# Mutations in a minibinder against an actinomycete polyketide cyclase

Target sequence, polyketide cyclase from Actinomycetes: MILACTPEVAFDYLSDHRAELEWNPKCQSMEKLTDGPVGLGTRYKAKWKGSPYIEMETVAFDRPRSWTMHNGGPLEVTFTCHLEPVQDGTRLDAVFEPTPHGWLRLAFPLFLVMLRRDEKANMGHLARAVRRRAGAAPAS

Starting binder sequence: SFFSYFSLHSYFYKFLRKALKKKKGNKKELKKILQPFRVDKETFVFLMKDELGSEEEAEKLFDEIMN

Folding the sequences together gives this model.
Amino acid sequence: MILACTPEVAFDYLSDHRAELEWNPKCQSMEKLTDGPVGLGTRYKAKWKGSPYIEMETVAFDRPRSWTMHNGGPLEVTFTCHLEPVQDGTRLDAVFEPTPHGWLRLAFPLFLVMLRRDEKANMGHLARAVRRRAGAAPAS
Amino acid sequence: SFFSYFSLHSYFYKFLRKALKKKKGNKKELKKILQPFRVDKETFVFLMKDELGSEEEAEKLFDEIMN
């Protein structure tokens, strides 16, 4: 998808996963567990509608190009976001690599089909939040 | 794609809850579901407290299954 901002603005907003409270109405909680600036090794305790609390960690952090999140637990997922400057803004490409355990490997393609159906609504929320951030006044 | 991270978890836990409900009353089958996913007590309670009636009953059942 194309975001109406620079890669630096998009990276700084989206790689701090607490921003999800602003753009995702299904995000119920996002608490940063680690001290210091957002970066490699930052951990969060997250809750979305219908999920338990999930701990996730930033395991790669290449500002302003990409970052990677990982969570353990019943569904282990590695999630990488890439940002590329383009003529009309920044292209966001995201890849998730779930590590299903046991029999879940057989059901996983079906989960992906169902997830793709939900993607359109969430893209609107994200695009709107990034536009607001790009237009924000400098911090005073 | 970016949004799929939270949707994947929501769909997964909805599915896991259904699988556990289907086997309530069968500790052996519940253990077969829980062990491969490394489900902890807190997660099991979250998934099953409404079906079992209370958090206390869910905690008790989890302890019976996993201990």

All structures and binding effects described here were predicted computationally, and none was measured.

## Step 1: L8M and Y13E

Introduced into the binder, L8M and Y13E lowered predicted affinity. In the parent sequence, Leu8 of helix 1 lay among target Leu75, Phe96, Pro98, Phe108, Phe111 and Leu115, while binder Tyr13 covered target Ser51, Pro52 and Pro74. The variant could not be placed reliably and was discarded. Flexible methionine or charged glutamate may have suited these largely nonpolar surfaces poorly.

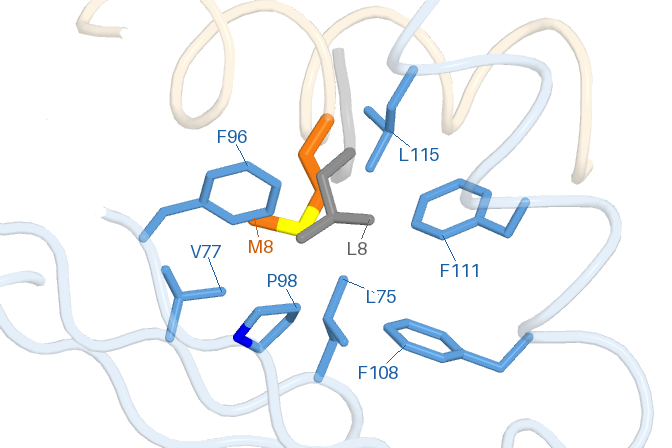
L8M (old side chain gray, new orange) with target residues in blue, including Leu75, Phe96 and Phe111. In every panel, a dashed line is a polar contact in that particular model; the discussion ignores those that don't recur across predictions.

## Step 2: S7K, Y13I and T43F

Compared with the parent sequence, the binder carrying S7K, Y13I and T43F lost predicted affinity and was dropped. Binder Ser7 had only grazed target Leu115, Asp118 and Asn122, as binder Thr43 had target Pro52. No dependable binding mode emerged, leaving both added bulk and removal of the binder's Tyr13 ring as possible causes.

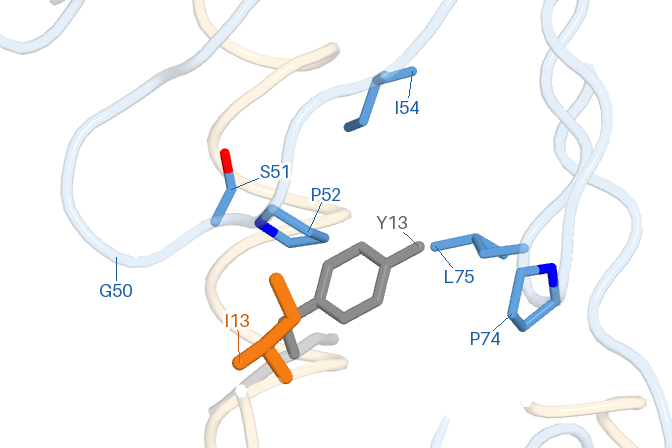
Y13I with target Ser51, Pro52 and Pro74.

## Step 3: F2Y, S10Y and E42Q

For F2Y, S10Y and E42Q, the predicted outcome was essentially unchanged affinity, and the parent sequence stayed. Binder Tyr2 gave up phenylalanine's hydrophobic contacts, including target Trp23, Trp67 and Phe79, while its backbone hydrogen-bonded to target Glu119. Binder Tyr10 rested against target Lys49, whose backbone the serine had bonded. Gains and losses may have cancelled.

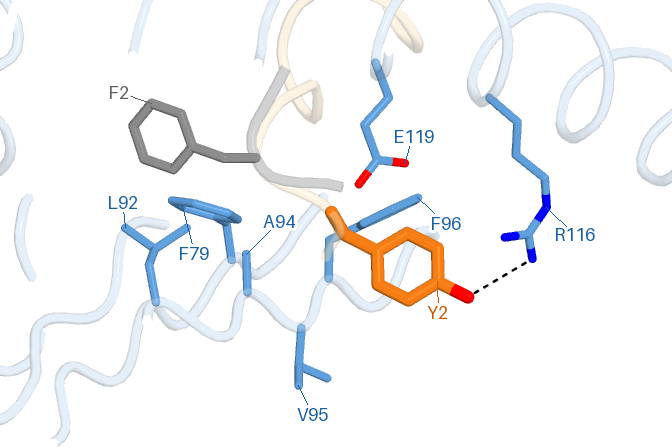
F2Y with target Phe79, Leu92 and Glu119.

## Step 4: F15W, F37Y and E42Q

Given F15W, F37Y and E42Q, the variant was expected to bind about as well as the parent sequence, which was retained. Binder Trp15 preserved contacts with target Trp103 and Phe111. In helix 2, binder Tyr37 added hydrogen bonds to the backbone of target His101 and Leu104, without evident net benefit. Binder position 42 remained outside the interface.

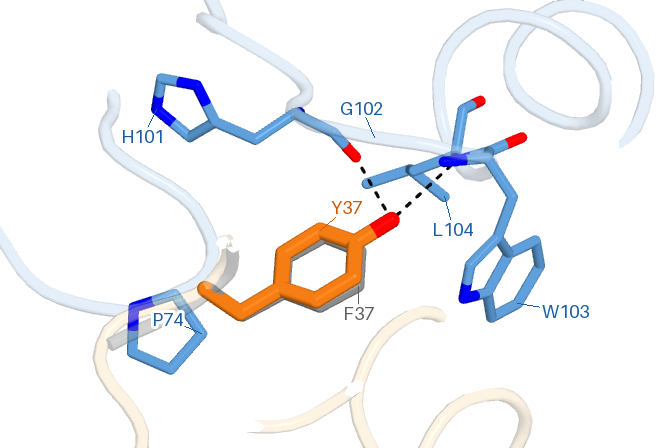
F37Y with target His101, Trp103 and Leu104.

## Step 5: F2M, S4Q and F37Y

F2M, S4Q and F37Y left predicted binding much as it was and were not kept. Binder Met2 retained target Phe79, Cys81 and Leu92 but lost Trp23, Trp67 and Leu126. Possibly in compensation, binder Gln4 reached target Leu115, and binder Tyr37 hydrogen-bonded to target Trp103 and the neighboring backbone.

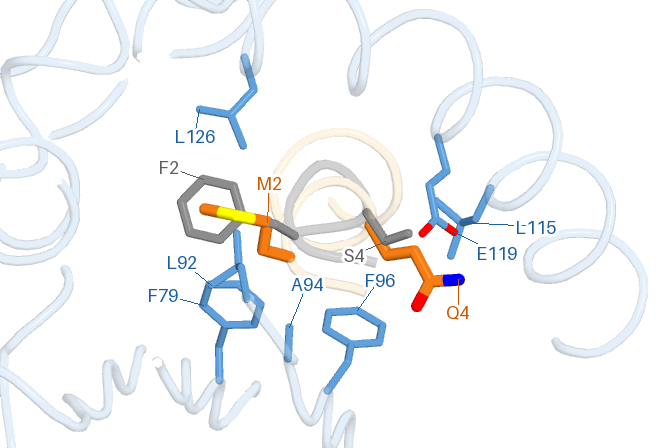
F2M and S4Q with target Phe79, Leu92, Phe96 and Leu115.

## Step 6: L8Y, H9Q, S10F and Y13F

Introduced together, L8Y, H9Q, S10F and Y13F roughly conserved predicted affinity, and the parent sequence stood. Binder Tyr8 kept most of leucine's partners, while binder Gln9 lacked histidine's hydrogen bond to target Asn71. Binder Phe13 still covered target Ser51, Pro52 and Pro74, suggesting that this contact needed no hydroxyl.

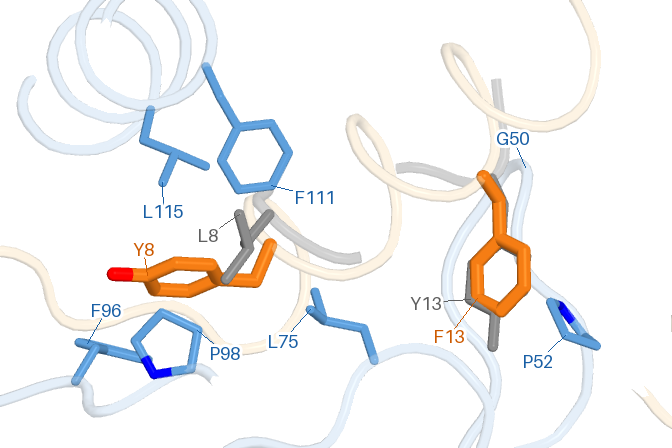
L8Y and Y13F with target Pro52, Leu75, Phe96 and Phe111.

## Step 7: F6E and F12L

Relative to the parent sequence, the binder with F6E and F12L showed a loss of predicted affinity and was set aside. Binder Phe6 had contacted target Asn24, Lys26, Trp48 and Asn122, and binder Phe12 had lain against target Pro74, Leu75 and Leu104. The variant's placement was uncertain, and removal of either ring could have been responsible.

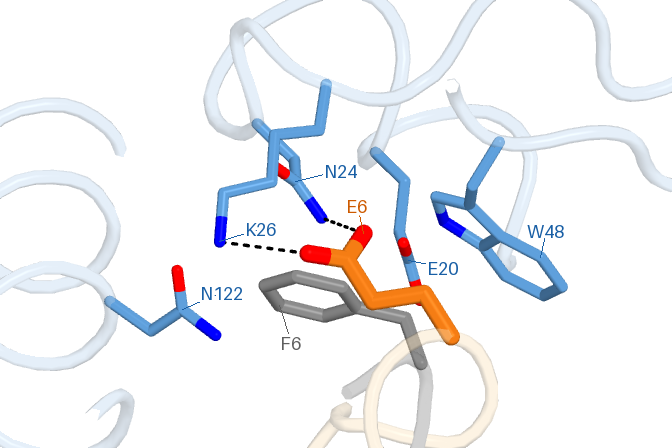
F6E with target Asn24, Lys26 and Trp48.

## Step 8: S7T, Y11S and F15A

The prediction for S7T, Y11S and F15A was little change in affinity, and none was adopted. Binder Ser11 touched target Phe111 but lacked tyrosine's hydrogen bond to target Asp118, and binder Ala15 made no lasting contact. Binder Thr7 met target Leu115 and Asp118. The contacts did not readily explain why losing both rings was tolerated.

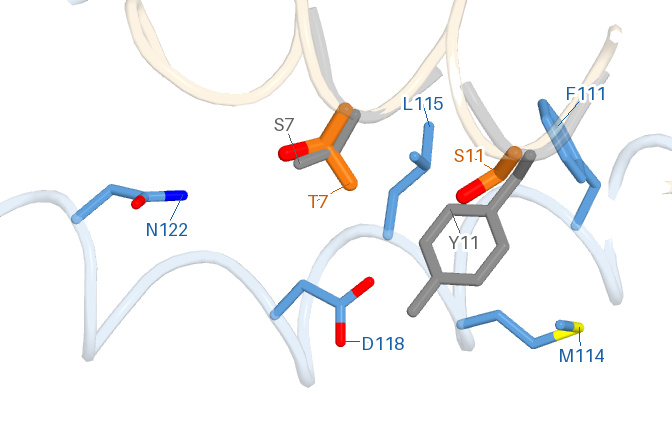
Y11S and S7T with target Phe111, Leu115 and Asp118.

## Step 9: F6E and S7G

With F6E and S7G, the variant was expected to surpass the parent sequence in binding, and both mutations were carried forward. Binder Glu6 stayed against target Lys26 and Trp48 and hydrogen-bonded to target Asn122, while binder Gly7 only brushed target Leu115. A carboxylate plausibly suited this polar, lysine-bearing patch. Because F6E also appeared in step 7, either F12L had been harmful there or glutamate needed the adjacent glycine.

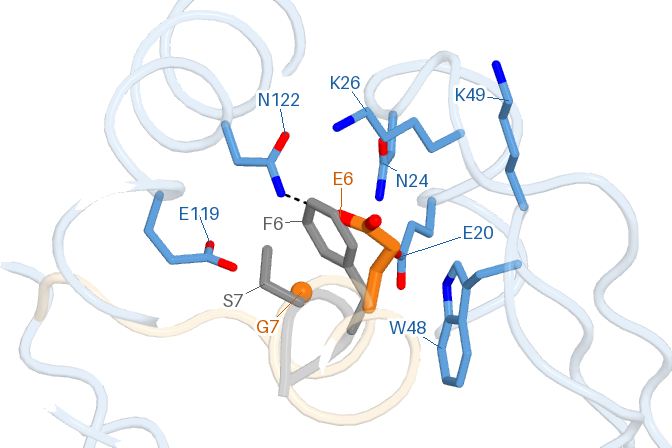
F6E and S7G with target Lys26, Trp48 and Asn122.

## Step 10: F2Y, S10Y, F15W and E42Q

F2Y, S10Y, F15W and E42Q strengthened predicted binding and entered the parent sequence. Binder Phe2 had by now become loosely engaged, whereas Tyr2 lay against target Leu92, Glu119 and Met123. The backbones of binder Tyr2 and Tyr10 hydrogen-bonded to target Glu119 and Ser51, respectively. Binder Trp15 kept its aromatic partners, and Gln42 had no steady contact. All four mutations had appeared in neutral combinations, so their benefit may have depended on binder Glu6 and Gly7, or on one another.

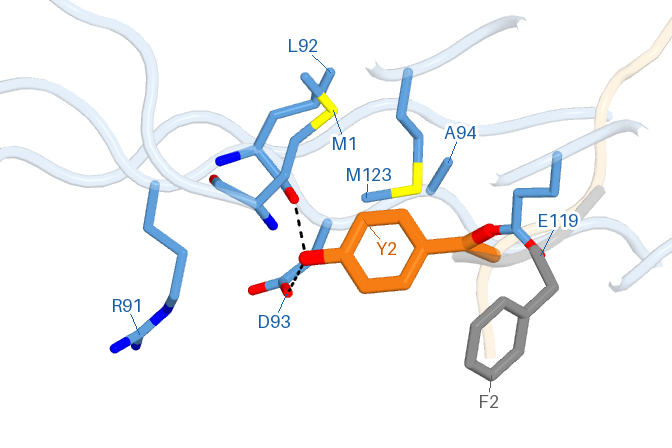
F2Y with target Leu92, Glu119 and Met123.

## Step 11: Y5A, F37Y and V39I

Once introduced, Y5A, F37Y and V39I improved predicted affinity and were retained. Binder Ala5 still touched target Trp48, Val77 and Phe79, although it lost Met56 and the hydrogen bond to Asn71. Binder Tyr37 hydrogen-bonded to target Trp103, and binder Ile39 remained on target Pro74. Binder Ser1 and Tyr2 gained hydrogen bonds to target Glu119 and the Ala94 backbone, respectively. Less bulk at position 5 may have let the binder's N-terminus settle, although no variant isolated this effect.

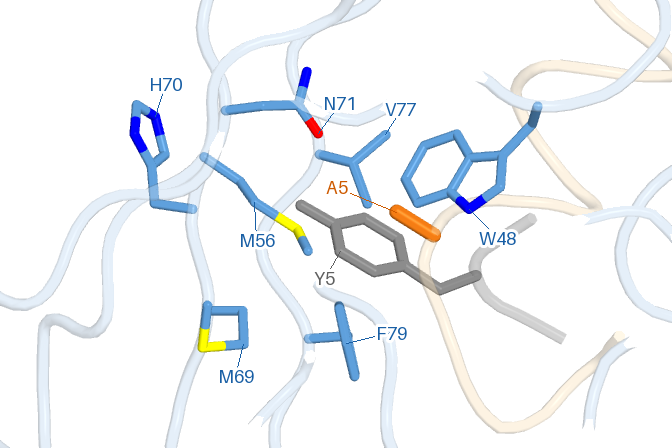
Y5A with target Trp48, Asn71, Val77 and Phe79.

## Step 12: L8A, Q35N and T43V

Against the parent sequence, the binder carrying L8A, Q35N and T43V showed lower predicted affinity and was rejected. Binder Ala8 reached target Phe96 and Leu115 but no longer Val77, Phe108, Phe111 or Leu112, probably leaving this hydrophobic pocket underfilled. The newly gained N-terminal hydrogen bonds also disappeared. Binder Val43 met target Pro52, while binder Asn35 made no stable contact.

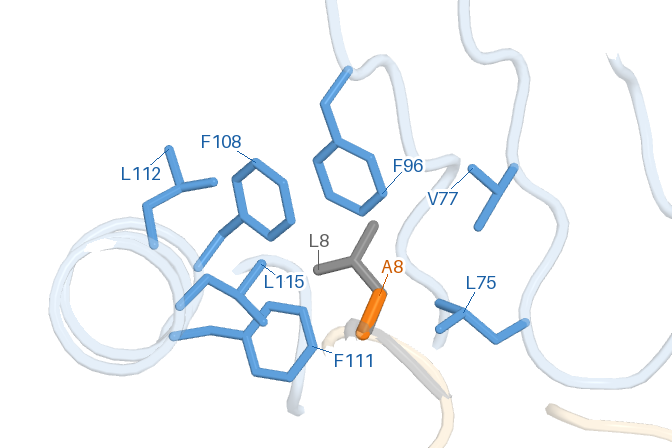
L8A with target Phe96, Phe108, Phe111 and Leu115.

## Step 13: A5L, Y10H, Y11F and F46Q

For A5L, Y10H, Y11F and F46Q, the predicted outcome was a large loss of affinity, and the parent sequence stayed. Binder Leu5 added contact with target Phe96, but binder Tyr2 lost target Ala94, perhaps through crowding. Binder Phe11 could not hydrogen-bond to target Asp118, and binder Gln46 relinquished target Gly50 and Ser51. New bonds from binder His10 and Gln46 to the target backbone apparently did not compensate.

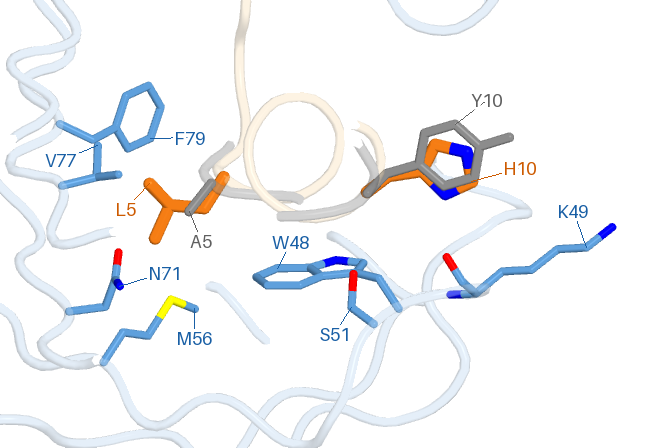
A5L and Y10H with target Trp48, Lys49 and Phe79.

## Step 14: P36K and D50E

Given P36K and D50E, the variant was expected to roughly equal the parent sequence in binding and was not taken forward. Binder Lys36 skimmed target Trp103, much as proline had skimmed target His101, and binder position 50 stayed clear of the target. Both sites seemed peripheral.

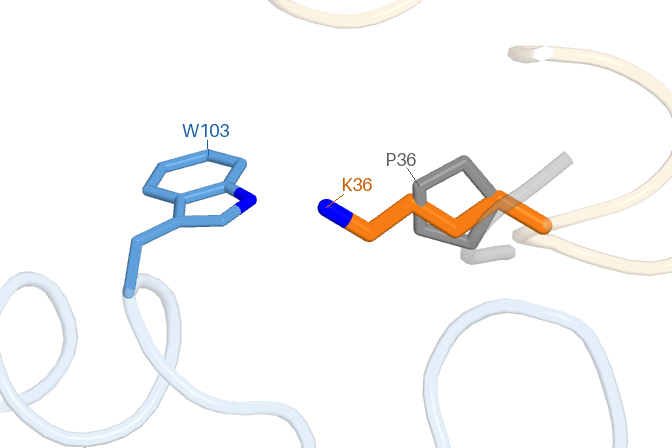
P36K with target Trp103.

## Step 15: E6I, F12L, W15M and Y37L

E6I, F12L, W15M and Y37L greatly weakened predicted binding and were discarded. Binder Glu6 had hydrogen-bonded to target Asn24, and the three aromatic residues had together covered target Pro74, Leu75, Trp103 and Leu104. No reliable complex was obtained. As in step 7, F12L accompanied a loss, but its share could not be separated.

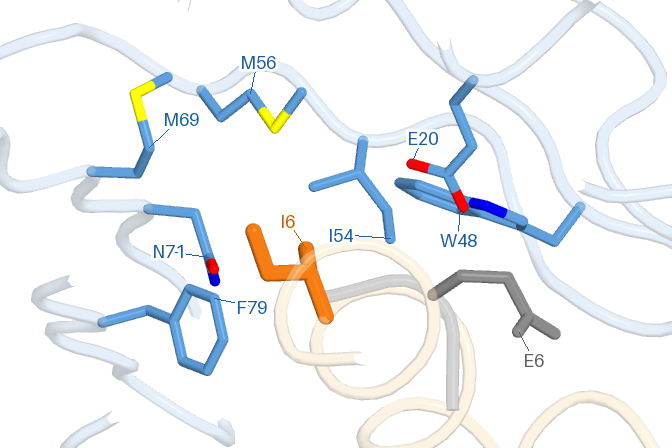
E6I with target Glu20, Trp48 and Ile54.

## Step 16: Y2L, S4Y, Y13W and F46K

Placed in the binder, Y2L, S4Y, Y13W and F46K severely compromised predicted affinity and were dropped. Binder Tyr2 had hydrogen-bonded to target Arg116 and the Ala94 backbone, and binder Ser4 to target Glu20. Binder Tyr13 and Phe46 had covered target Ser51 and Pro52. Lost hydrogen bonds or mismatched shapes were plausible causes, but the variant's position was unresolved.

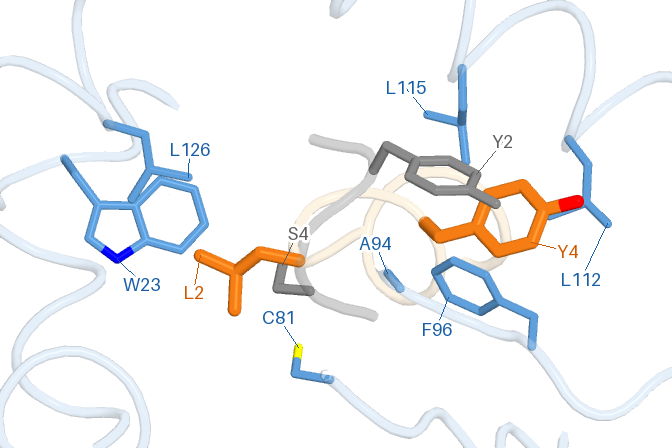
Y2L and S4Y, laid onto the parent sequence's pose, with target Trp23, Ala94 and Phe96.

## Step 17: L8A, A19E and D50E

Compared with the parent sequence, the binder bearing L8A, A19E and D50E lost predicted affinity and was not kept. Binder Ala8 retained only target Phe96, and neither new glutamate engaged the target steadily. Together with step 12, this suggested that shortening binder Leu8 was the likely cause.

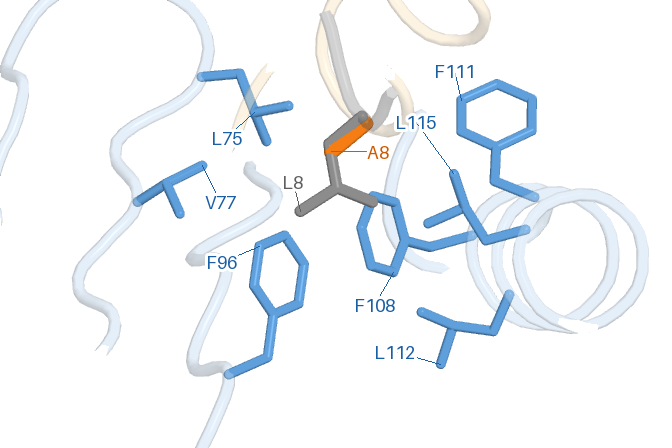
L8A with target Val77, Phe96, Phe111 and Leu112.

## The final design and what the predictions favored

The best design arose in step 11 and was predicted to bind far better than the starting binder, with a confidently modelled interface. It carried F2Y, Y5A, F6E, S7G, S10Y, F15W, F37Y, V39I and E42Q.

Final binder sequence: SYFSAEGLHYYFYKWLRKALKKKKGNKKELKKILQPYRIDKQTFVFLMKDELGSEEEAEKLFDEIMN

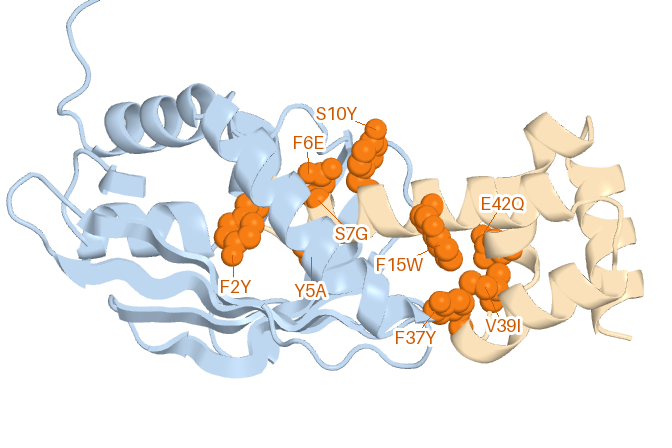
The final complex, with the target pale blue, the binder pale orange and side chains that differ from the start as orange spheres.

The predictions favored an interface carried by the binder's N-terminal loop and first helix. In the loop, Ser1, Tyr2 and Ser4 supplied hydrogen bonds to target Glu119, Arg116, Ala94 and Glu20, while binder Phe3 provided nonpolar packing. In the helix, the preferred combination had a small residue at position 5, glutamate at 6 beside target Asn24 and Lys26, glycine at 7, and a substantial hydrophobic side chain at 8 against target Phe96 and Phe111. Binder His9 and Tyr11 bonded to target Asn71 and Asp118, respectively, although both were replaceable in early combinations.

Aromatic residues at binder positions 12, 15 and 37 covered the target surface around Pro74 and Trp103, and those at 13 and 46 covered target Ser51 and Pro52. With the caveat that mutations were always tested in groups, the predictions argued against alanine at binder position 8, renewed bulk at 5, and nonaromatic replacements at 12, 13, 37 and 46.